The target was cytochrome c oxidase subunit II from Candidatus Pacearchaeota, possibly a single domain of it: MGSSSDTNSNTKVITIDAKKFEFTPNMIKVKKGDNVKIVLNNEDFAHGISIPDFNVKGIDSVEFTADKTGTFQFRCPTICGSGHREMTGNLVVEE

The starting design was an antibody Fv: VH: QVQLQESGPGLVKPSETLSLTCTVSGGSSAYWLPNVGWIRQPPGKGLEWIGSIFNPESPYYNPSLKSRVTISVDTSKNQFSLKMNSMTAADTAVYYCARGIEMDVDDNPSFYVVFFNYWGQGTLVTVSS VL: QSALTQPPSVSGAPGQRVAISCTGSSAYISASNLVHWYQQLPRTAPKLLIYGNDLRRSGVPDRFSGSQSGTSASLVITGLQPEDEADYFCQSWNRSTGITVFGTGTKVTVL

Computed backbone of the complex, before any changes:
């Protein structure tokens, strides 16, 4: 389960634990219009997070506005080993 | 946080071999080898890449230096080593180790880039007769 | 014979905009070979500033931005501050050879 906290009046901060080859949690739910910051807690490697549908990528964190509804894959863009391609999760943006 | 620390002699005589160690620490099992590079900087000059190790391949070396450089890793100790033979005054520089990251391009894992996200503080090596 | 060329220096007054170019061949700068930027304050180790052309490292102010077009990349500093006075290096990596190259370096002076 990702944790969230507001550091600004509108920003949701969600921490995800990252290790080869999984994100924990691997499902994040937010509401349309939220400003979202996802911060990685890297356990074993320098992982990152990429959410192509929101055109964001980062090695420590990403920050974006969840401006459309749906389910969008996020993944690790750093090359961390043979299971790298299975290191994914889902961002769910609800109304 | 991950820390890198260079250690070794600060003074080397001409024609001798430089031997440096980079120790990676911080966190429990995060950020260990093998993705480390060695970079040097002569006083008042720019950065020169010496060589790197990428998991799980053999080291890569700067072509201008490769005849006299050996980089190795001891994963049990989280240590990198640099040996550079036949040192001259031109090799006087601050020597850095740095942690490399491989990141894909345009979300295509078949194409990636390499950059260095953590650097040691550097160690000055002077070559003096 | 540096593979990545930068101007030796640029300068600006506080609050102004400065830009640093990094040019090379397509082996080092292209759609597949992205450019990374490092800031080196006096007598300190380089620090990663921008990676993948335009991604800011955590904690880097948004007045730093990067871009790439063709075989050229650019680092732009807007709202120039006295603490931005440093050396700046671009860097790329050639995937086919495994070779890393740093640019020639640019000294930014704040007037």
């Amino acid at each position: 389960m990702g944790s969230s906290s507001d550091t600004n009046s509108n920003t949701k901060v969600i921490t995800i634990d990252a290790k080869k080859f999984e994100f924990t949690p691997n499902m994040i739910k937010v509401k349309k219009g939220d400003n979202v910051k996802i911060v990685l807690n890297n356990e074993d490697f320098a992982h990152g997070i990429s959410i192509p549908d929101f055109n964001v990528k980062g090695i420590d964190s990403v920050e974006f506005t969840a401006d459309k509804t749906g389910t969008f894959q996020f993944r690790c863009p750093t090359i961390c080993g043979s299971g790298h391609r299975e290191m994914t999760g889902n961002l769910v943006v609800e109304e | 946080q991950v820390q890198l620390q260079e250690s070794g002699p600060g003074l080397v005589k001409p024609s001798e071999t430089l031997s440096l160690t980079c120790t990676v620490s911080g966190g429990s099992s995060a950020y260990w080898l093998p993705n480390v590079g060695w970079i040097r900087q002569p006083p008042g000059k720019g950065l020169e890449w010496i060589g790197s190790i990428f998991n799980p391949e053999s080291p890569y070396y700067n072509p201008s230096l490769k005849s006299r450089v050996t980089i190795s890793v001891d994963t049990s100790k989280n240590q990198f080593s640099l040996k550079m033979n036949s040192m001259t005054a031109a090799d006087t520089a601050v020597y850095y180790c740095a942690r490399g990251i491989e990141m894909d391009v345009d979300d295509n894992p078949s194409f990636y880039v390499v950059f260095f996200n953590y650097w040691g503080q550097g160690t000055l090596v002077t070559v003096s007769s | 014979q540096s593979a990545l060329t930068q101007p030796p220096s640029v300068s600006g007054a506080p609050g102004q905009r400065v830009a640093i170019s990094c040019t090379g061949s397509s082996a080092y700068i292209s759609a597949s070979n992205l450019v990374h930027w490092y800031q080196q304050l006096p007598r300190t180790a380089p620090k990663l500033l921008i990676y993948g052309n335009d991604l800011r490292r955590s904690g880097v102010p948004d007045r730093f931005s990067g871009s790439q077009s063709g075989t050229s990349a650019s680092l732009v500093i807007t709202g120039l501050q006295p603490e931005d006075e440093a050396d700046y290096f671009c860097q790329s990596w050639n995937r086919s050879t495994g070779i890393t190259v740093f640019g020639t370096g640019t000294k930014v002076t704040v007037l």

The target site combined two basic strand residues, Lys57 and Arg75, with hydrophobic loop residues Ile59, Pro77 and Ile79, acidic Asp60, and a loop spanning Glu43 to Ala46. CDR-H3 supplied most of the starting interface, while the light chain covered target Lys57 to Asp60. Numbering is sequential along each chain and follows no antibody scheme. All structures and binding outcomes were computed, and none was measured.

## Round 1

Heavy-chain p.Ser29Glu + p.Tyr31Leu altered CDR-H1, where the serine had grazed target Glu43 and Asp44, and the tyrosine target Asp44 and Phe45. Predicted binding was essentially unchanged, so the starting design remained the current lead. Neither replacement made a lasting contact, suggesting that the original ones mattered little.

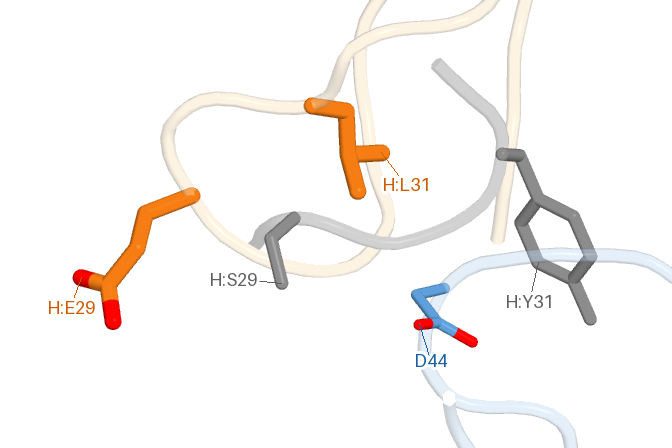
Heavy-chain p.Ser29Glu + p.Tyr31Leu near target Asp44, with the old binder overlaid on the new pose (old side chains gray, new orange, target blue). These views use one predicted model apiece and draw its polar contacts as dashes; the discussion ignores those that don't recur across predictions.

## Round 2

In heavy-chain p.Asp104Val + light-chain p.Tyr51Leu, the aspartate had formed salt bridges with target Lys57 and Arg75 and a backbone hydrogen bond with Pro77. The framework tyrosine had rested on target Ile59 and hydrogen-bonded to its backbone. The pair was predicted to weaken binding greatly. No reliable pose emerged. Aliphatic side chains could supply neither the charge nor the hydroxyl, though either loss might have dominated.

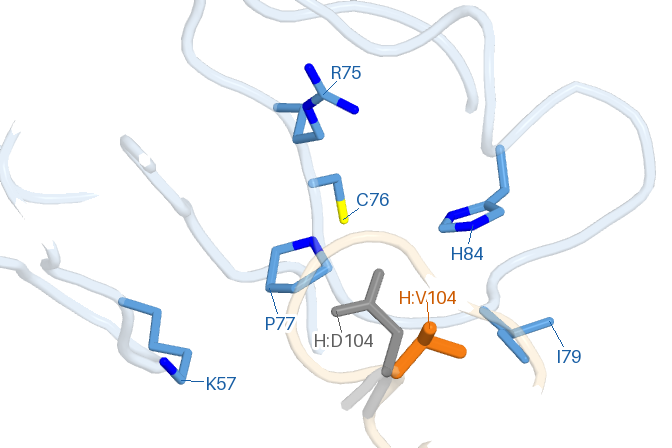
Heavy-chain p.Asp104Val with target Lys57, Arg75 and Pro77.

## Round 3

Heavy-chain p.Asn117Arg + light-chain p.Leu55Thr replaced an asparagine that brushed target Ala46 and Ile59 and a CDR-L2 leucine lying against target Lys57. The result was computed to be unfavorable. The arginine reached target Ile59 and paired with Asp60, but light-chain Arg57 lost its own bridge to that aspartate, and the threonine scarcely met target Lys57. One salt bridge had apparently been traded for another while packing suffered.

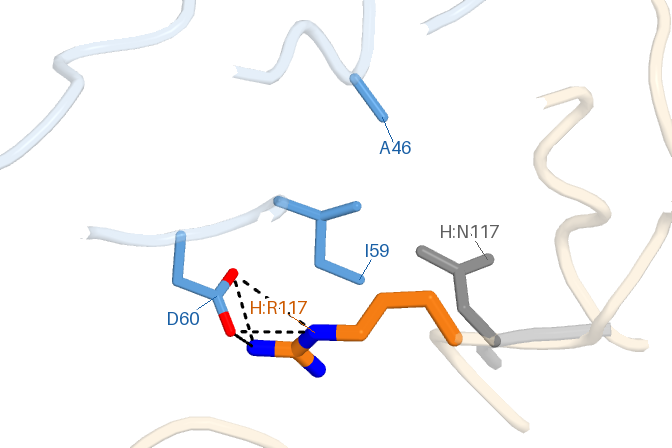
Heavy-chain p.Asn117Arg with target Ala46, Ile59 and Asp60.

## Round 4

Heavy-chain p.Ser29Gly + light-chain p.Tyr51Phe changed the serine beside target Glu43 and Asp44 and the tyrosine bonded to target Ile59. Together they were expected to reduce affinity. Glycine made no stable contact, and phenylalanine only skimmed target Gly58 and Ile59. Heavy-chain Ile101 also left target Ala46, and heavy-chain Asp104 lost its bridge to target Lys57. The tyrosine hydroxyl may have helped seat the interface.

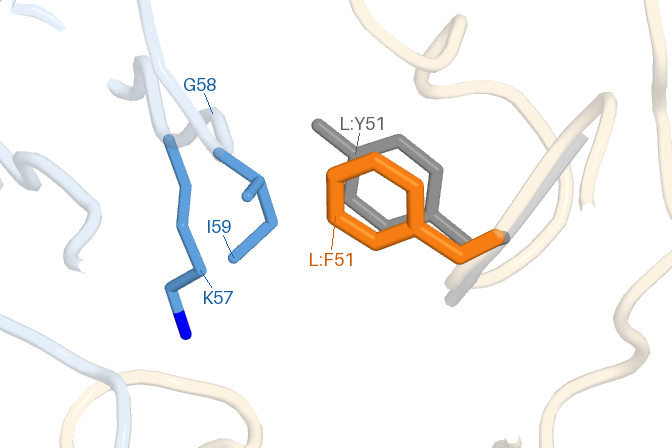
Light-chain p.Tyr51Phe with target Lys57, Gly58 and Ile59.

## Round 5

Heavy-chain p.Ile101Thr + p.Tyr112Phe involved CDR-H3 residues resting on target Ala46 and Ile79, respectively. Binding was predicted to weaken. Threonine met target Thr78 instead and phenylalanine stayed on Ile79, while light-chain Leu55 came off target Lys57. Either reduced hydrophobic bulk or the missing tyrosine hydroxyl could have been responsible.

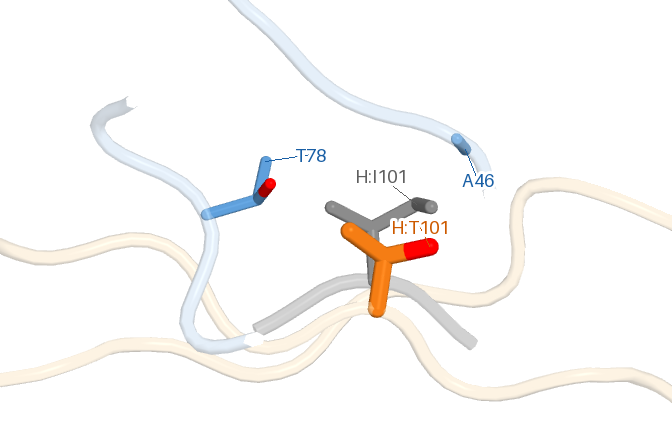
Heavy-chain p.Ile101Thr with target Ala46 and Thr78.

## Round 6

Before heavy-chain p.Met103Leu + p.Asp106Tyr, the methionine lay against target Lys57 and Pro77, and the aspartate just reached that lysine. The changes were computed to be unfavorable. Leucine contacted target Pro77 and Thr78, while tyrosine remained marginal. Heavy-chain Asp104 lost its bridge to target Lys57 and its packing against Pro77, so the branched leucine may have shifted the loop.

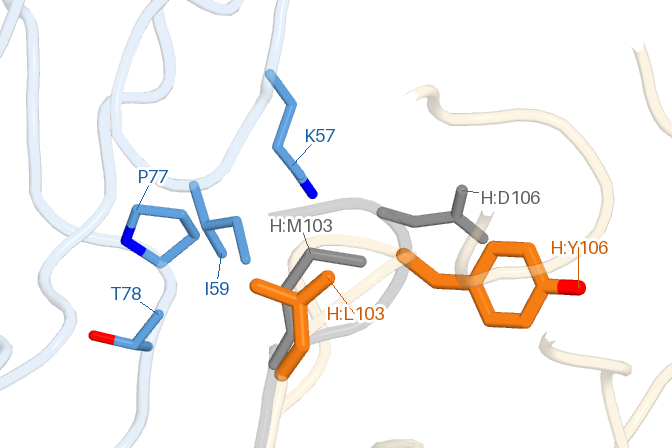
Heavy-chain p.Met103Leu + p.Asp106Tyr with target Lys57, Ile59, Pro77 and Thr78.

## Round 7

Heavy-chain p.Ile101Arg + p.Phe115Tyr altered the residues covering target Ala46 and Ile59, respectively. Affinity was expected to fall sharply. The complex could not be modeled confidently, but a charge and a hydroxyl plausibly fitted poorly against this nonpolar patch.

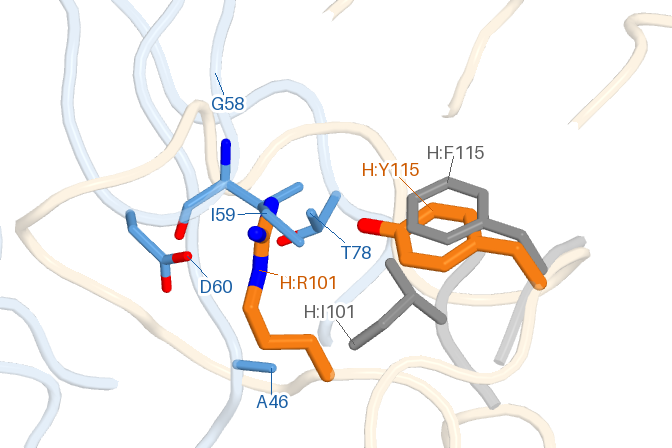
Heavy-chain p.Ile101Arg + p.Phe115Tyr overlaid on the earlier pose, with target Ala46, Ile59 and Thr78.

## Round 8

Heavy-chain p.Asn108Pro + light-chain p.Tyr51His replaced an asparagine without a steady partner and the tyrosine on target Ile59. This was predicted to weaken binding. Neither new residue engaged the target, and heavy-chain Asp104 lost both salt bridges, although heavy-chain Ile101 and Met103 gained contact with target Ile59. Histidine was perhaps too short to reproduce the tyrosine's hydrogen bond, and proline may have constrained CDR-H3.

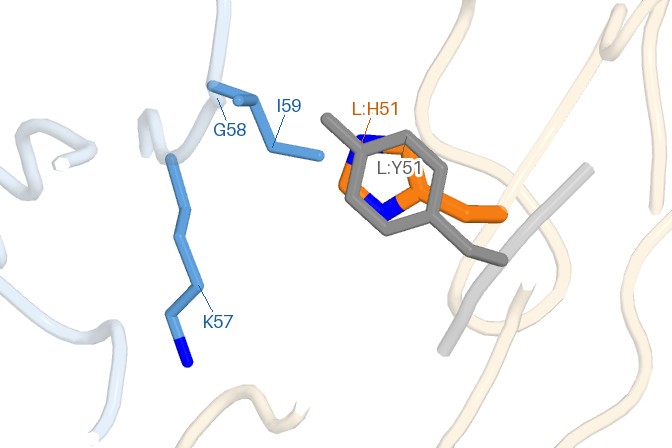
Light-chain p.Tyr51His with target Lys57, Gly58 and Ile59.

## Round 9

Heavy-chain p.Ile101Met + p.Phe115Val again changed the partners of target Ala46 and Ile59. The combination was computed to be strongly unfavorable. No dependable pose was available. Since both replacements were hydrophobic, size and shape probably mattered too.

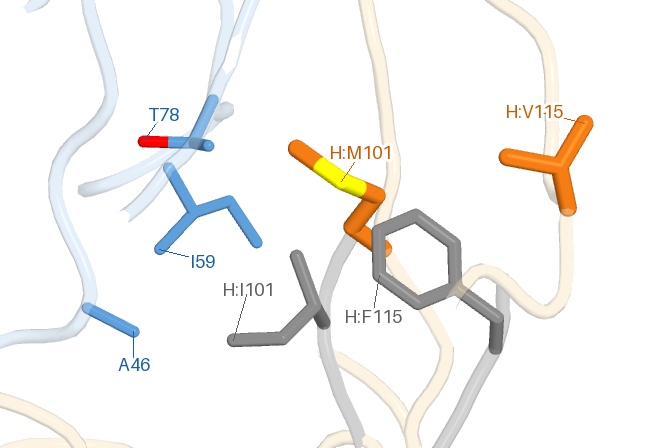
Heavy-chain p.Ile101Met + p.Phe115Val with target Ala46, Ile59 and Thr78.

## Round 10

In heavy-chain p.Glu102Met + p.Asn117Asp, the glutamate had lain against target Ile79, their backbones hydrogen-bonded, and the asparagine had grazed target Ala46 and Ile59. The pair was expected to enhance affinity and became the current lead. Both new residues kept the old contacts. Methionine may have suited the nonpolar isoleucine better than a carboxylate did, but neither change was tested alone.

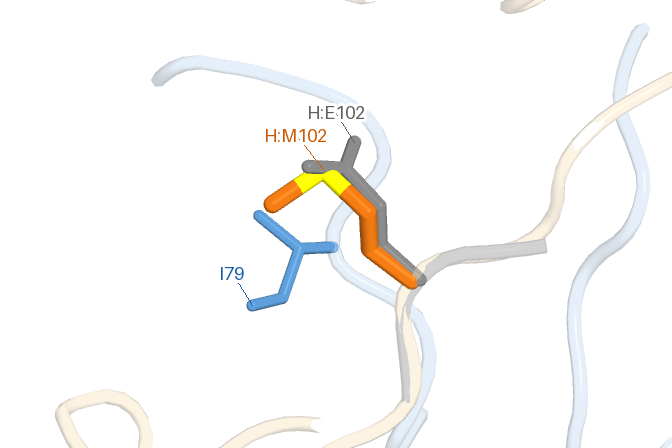
Heavy-chain p.Glu102Met with target Ile79.

## Round 11

Heavy-chain p.Val105Tyr + light-chain p.Ser58Asn replaced a valine at the edge of target Lys57 and a serine that held target Asp60 through packing and a backbone hydrogen bond. Relative to the new lead, binding was predicted to weaken. Tyrosine gained a backbone hydrogen bond to target Lys57, but asparagine kept only the packing. Heavy-chain Pro109 left target Arg85, and heavy-chain Asp104 lost its bridge to target Lys57. The losses seemingly outweighed the gains.

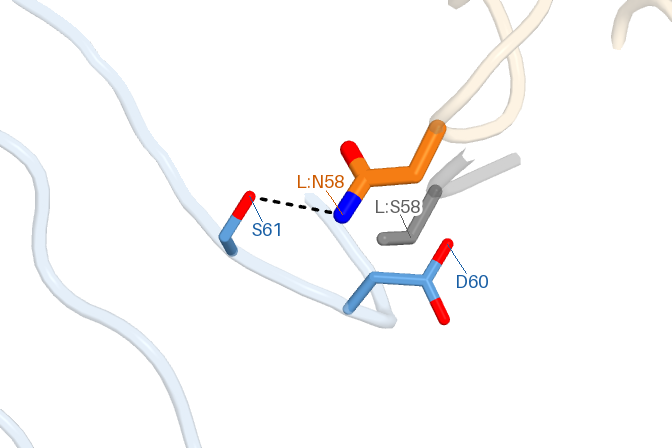
Light-chain p.Ser58Asn with target Asp60 and Ser61.

## Round 12

Heavy-chain p.Trp32Ser + light-chain p.Asp54Asn changed a CDR-H1 tryptophan that skimmed target Phe45 and an aspartate with no persistent contact. The result was computed to be favorable, and both changes joined the current lead. Serine settled against target Asp44 and Phe45 and hydrogen-bonded to the Asp44 backbone, while asparagine stayed unengaged. The smaller side chain probably let CDR-H1 approach, although removing the light-chain charge may also have helped.

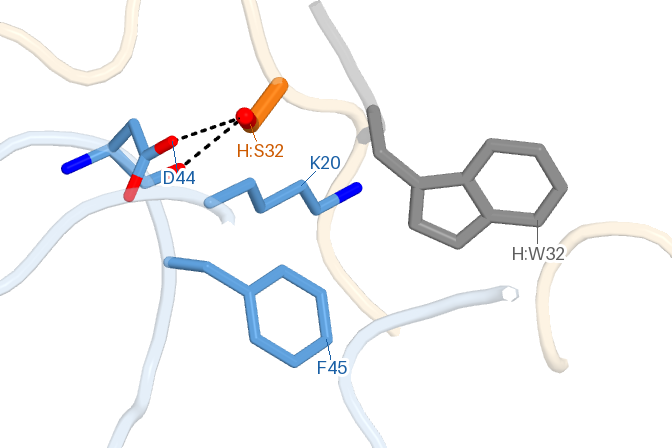
Heavy-chain p.Trp32Ser with target Lys20, Asp44 and Phe45, the old binder overlaid on the new pose.

## Round 13

Heavy-chain p.Pro56Phe + p.Gly100Leu affected CDR-H2 and CDR-H3 positions without stable target contacts. Expected affinity stayed about level, and the current lead was kept. The larger side chains also found no partner, which likely explained the tolerance.

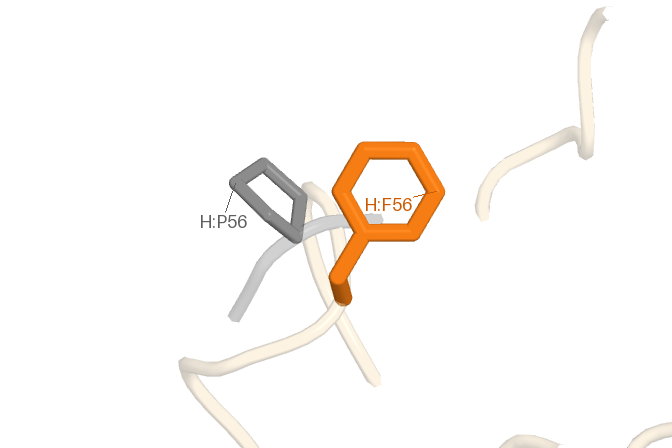
Heavy-chain p.Pro56Phe, with no target residue near enough to draw.

## Round 14

Neither residue replaced in heavy-chain p.Ala30Ser + p.Asn108Asp had consistently touched the target. The pair was computed to be roughly neutral and was not retained. Serine brushed target Glu43 and Asp44, and aspartate remained free. An added backbone hydrogen bond between heavy-chain Ser32 and target Asp44 apparently contributed little.

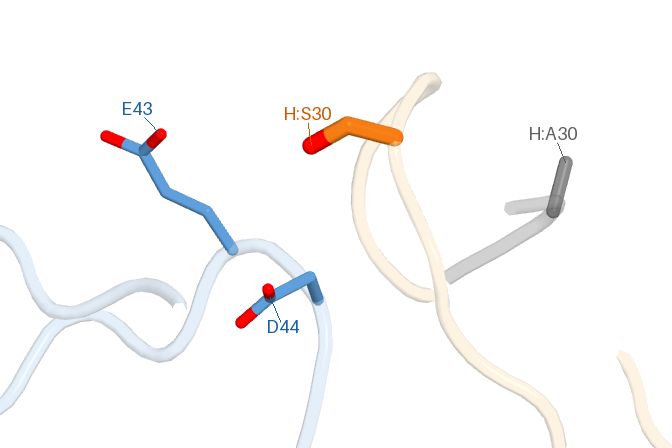
Heavy-chain p.Ala30Ser with target Glu43 and Asp44, the old binder overlaid on the new pose.

## Round 15

Heavy-chain p.Pro56Phe + p.Val113Thr changed two residues lacking regular target partners. Predicted binding hardly moved, leaving the current lead in place. Both replacements stayed unengaged. New CDR-H1 contacts with target Asn42 and Phe45 may have offset lost packing between heavy-chain Asp107 and target Pro52.

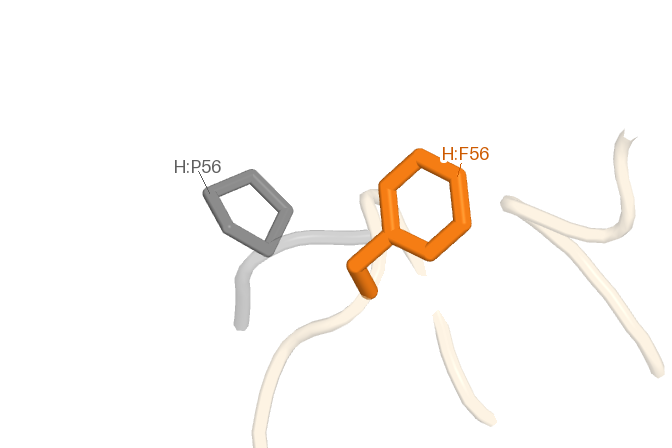
Heavy-chain p.Pro56Phe, with no target residue in drawing range.

## Round 16

Heavy-chain p.Ala30Ser + light-chain p.Leu34Glu involved CDR-H1 and CDR-L1 residues with no lasting target contact. Affinity was expected to remain similar, and neither change was kept. The replacements made no steady contacts either. Heavy-chain Asp104 lost its bridge to target Lys57, suggesting that this loss alone did not explain earlier setbacks.

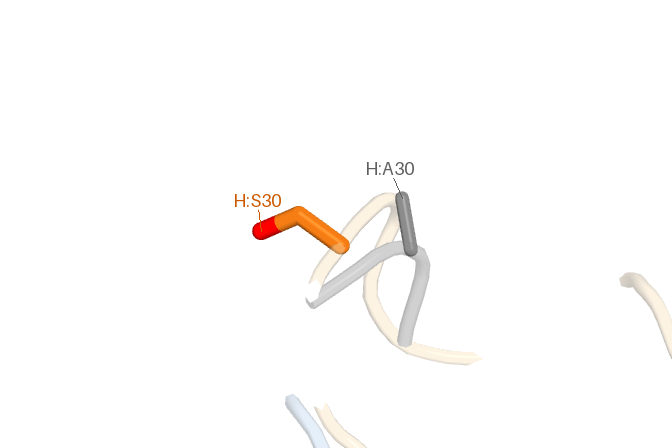
Heavy-chain p.Ala30Ser, with no target residue close enough to show.

## Round 17

In heavy-chain p.Ile101Ala + p.Asp107Glu, the isoleucine had by now been resting on target Thr78. The aspartate had bridged to target Arg75, hydrogen-bonded to Ser50 and lain against Pro52. The changes were predicted to weaken binding. Glutamate preserved those interactions, whereas alanine only grazed target Ala46, making lost hydrophobic bulk the likelier cause.

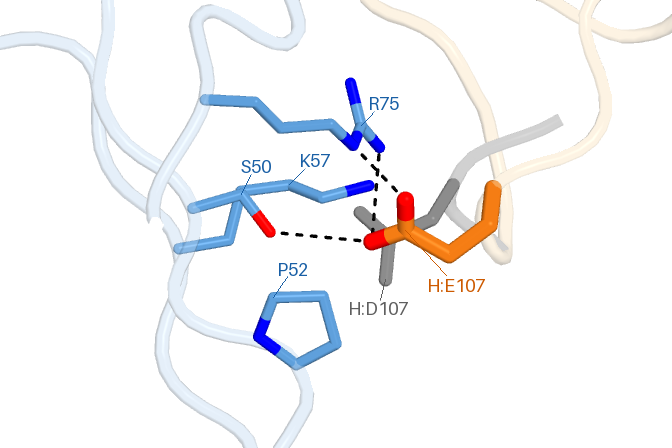
Heavy-chain p.Asp107Glu with target Ser50, Pro52, Lys57 and Arg75.

## Round 18

Heavy-chain p.Ser28Lys + p.Met102Asp replaced a serine hydrogen-bonded to the backbone of target Glu43 and the methionine on target Ile79. The pair was expected to reduce affinity. Lysine lay against target Glu43 without that bond, while aspartate kept the methionine's contacts. The lost bond, or the return of a carboxylate beside target Ile79, could have accounted for the decline.

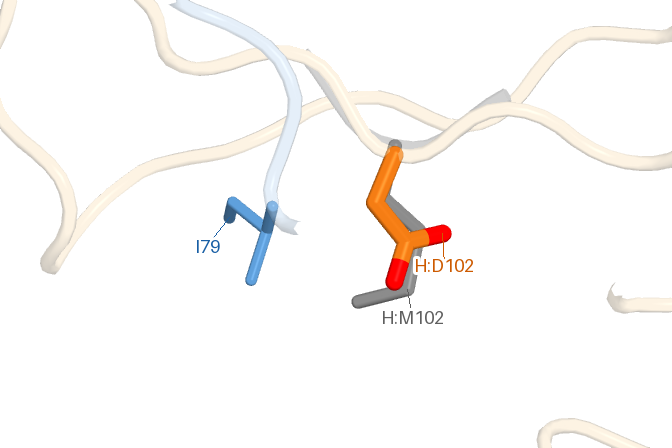
Heavy-chain p.Met102Asp with target Ile79.

## The resulting design

The best design came from round 12. It carried heavy-chain p.Trp32Ser + p.Glu102Met + p.Asn117Asp and light-chain p.Asp54Asn, and was predicted to bind more strongly than the start, with moderate confidence in the modeled interface.

Its sequence was: VH: QVQLQESGPGLVKPSETLSLTCTVSGGSSAYSLPNVGWIRQPPGKGLEWIGSIFNPESPYYNPSLKSRVTISVDTSKNQFSLKMNSMTAADTAVYYCARGIMMDVDDNPSFYVVFFDYWGQGTLVTVSS VL: QSALTQPPSVSGAPGQRVAISCTGSSAYISASNLVHWYQQLPRTAPKLLIYGNNLRRSGVPDRFSGSQSGTSASLVITGLQPEDEADYFCQSWNRSTGITVFGTGTKVTVL

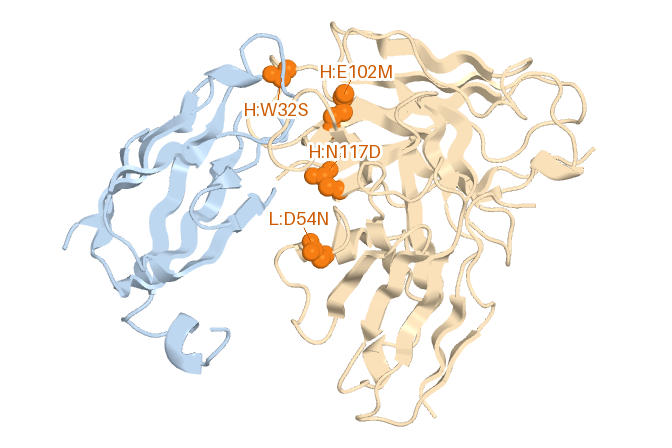
The whole final complex, with the target pale blue, the binder pale orange and side chains differing from the start as orange spheres.

Because changes always came in pairs, preferences at single positions remained inferences. The predictions favored acidic residues at heavy-chain 104 and 107, facing the target's Lys57 and Arg75 patch. Around them they favored well-fitted hydrophobic and aromatic side chains: heavy-chain Ile101 on target Thr78, heavy-chain Met102 and Tyr112 on target Ile79, heavy-chain Met103 on target Lys57 and Pro77, and heavy-chain Phe115 on target Ile59.

They also favored light-chain Tyr51, whose ring and hydroxyl both served target Ile59, with light-chain Leu55 on target Lys57 and light-chain Arg57 and Ser58 on target Asp60. Small polar residues at heavy-chain 28 and 32 suited the backbone of target Glu43 and Asp44. Changes confined to noncontacting positions offered little. The predictions argued against removing the heavy-chain Asp104 charge or the light-chain Tyr51 hydroxyl, placing an acid at heavy-chain 102, or reshaping heavy-chain Ile101 and Phe115.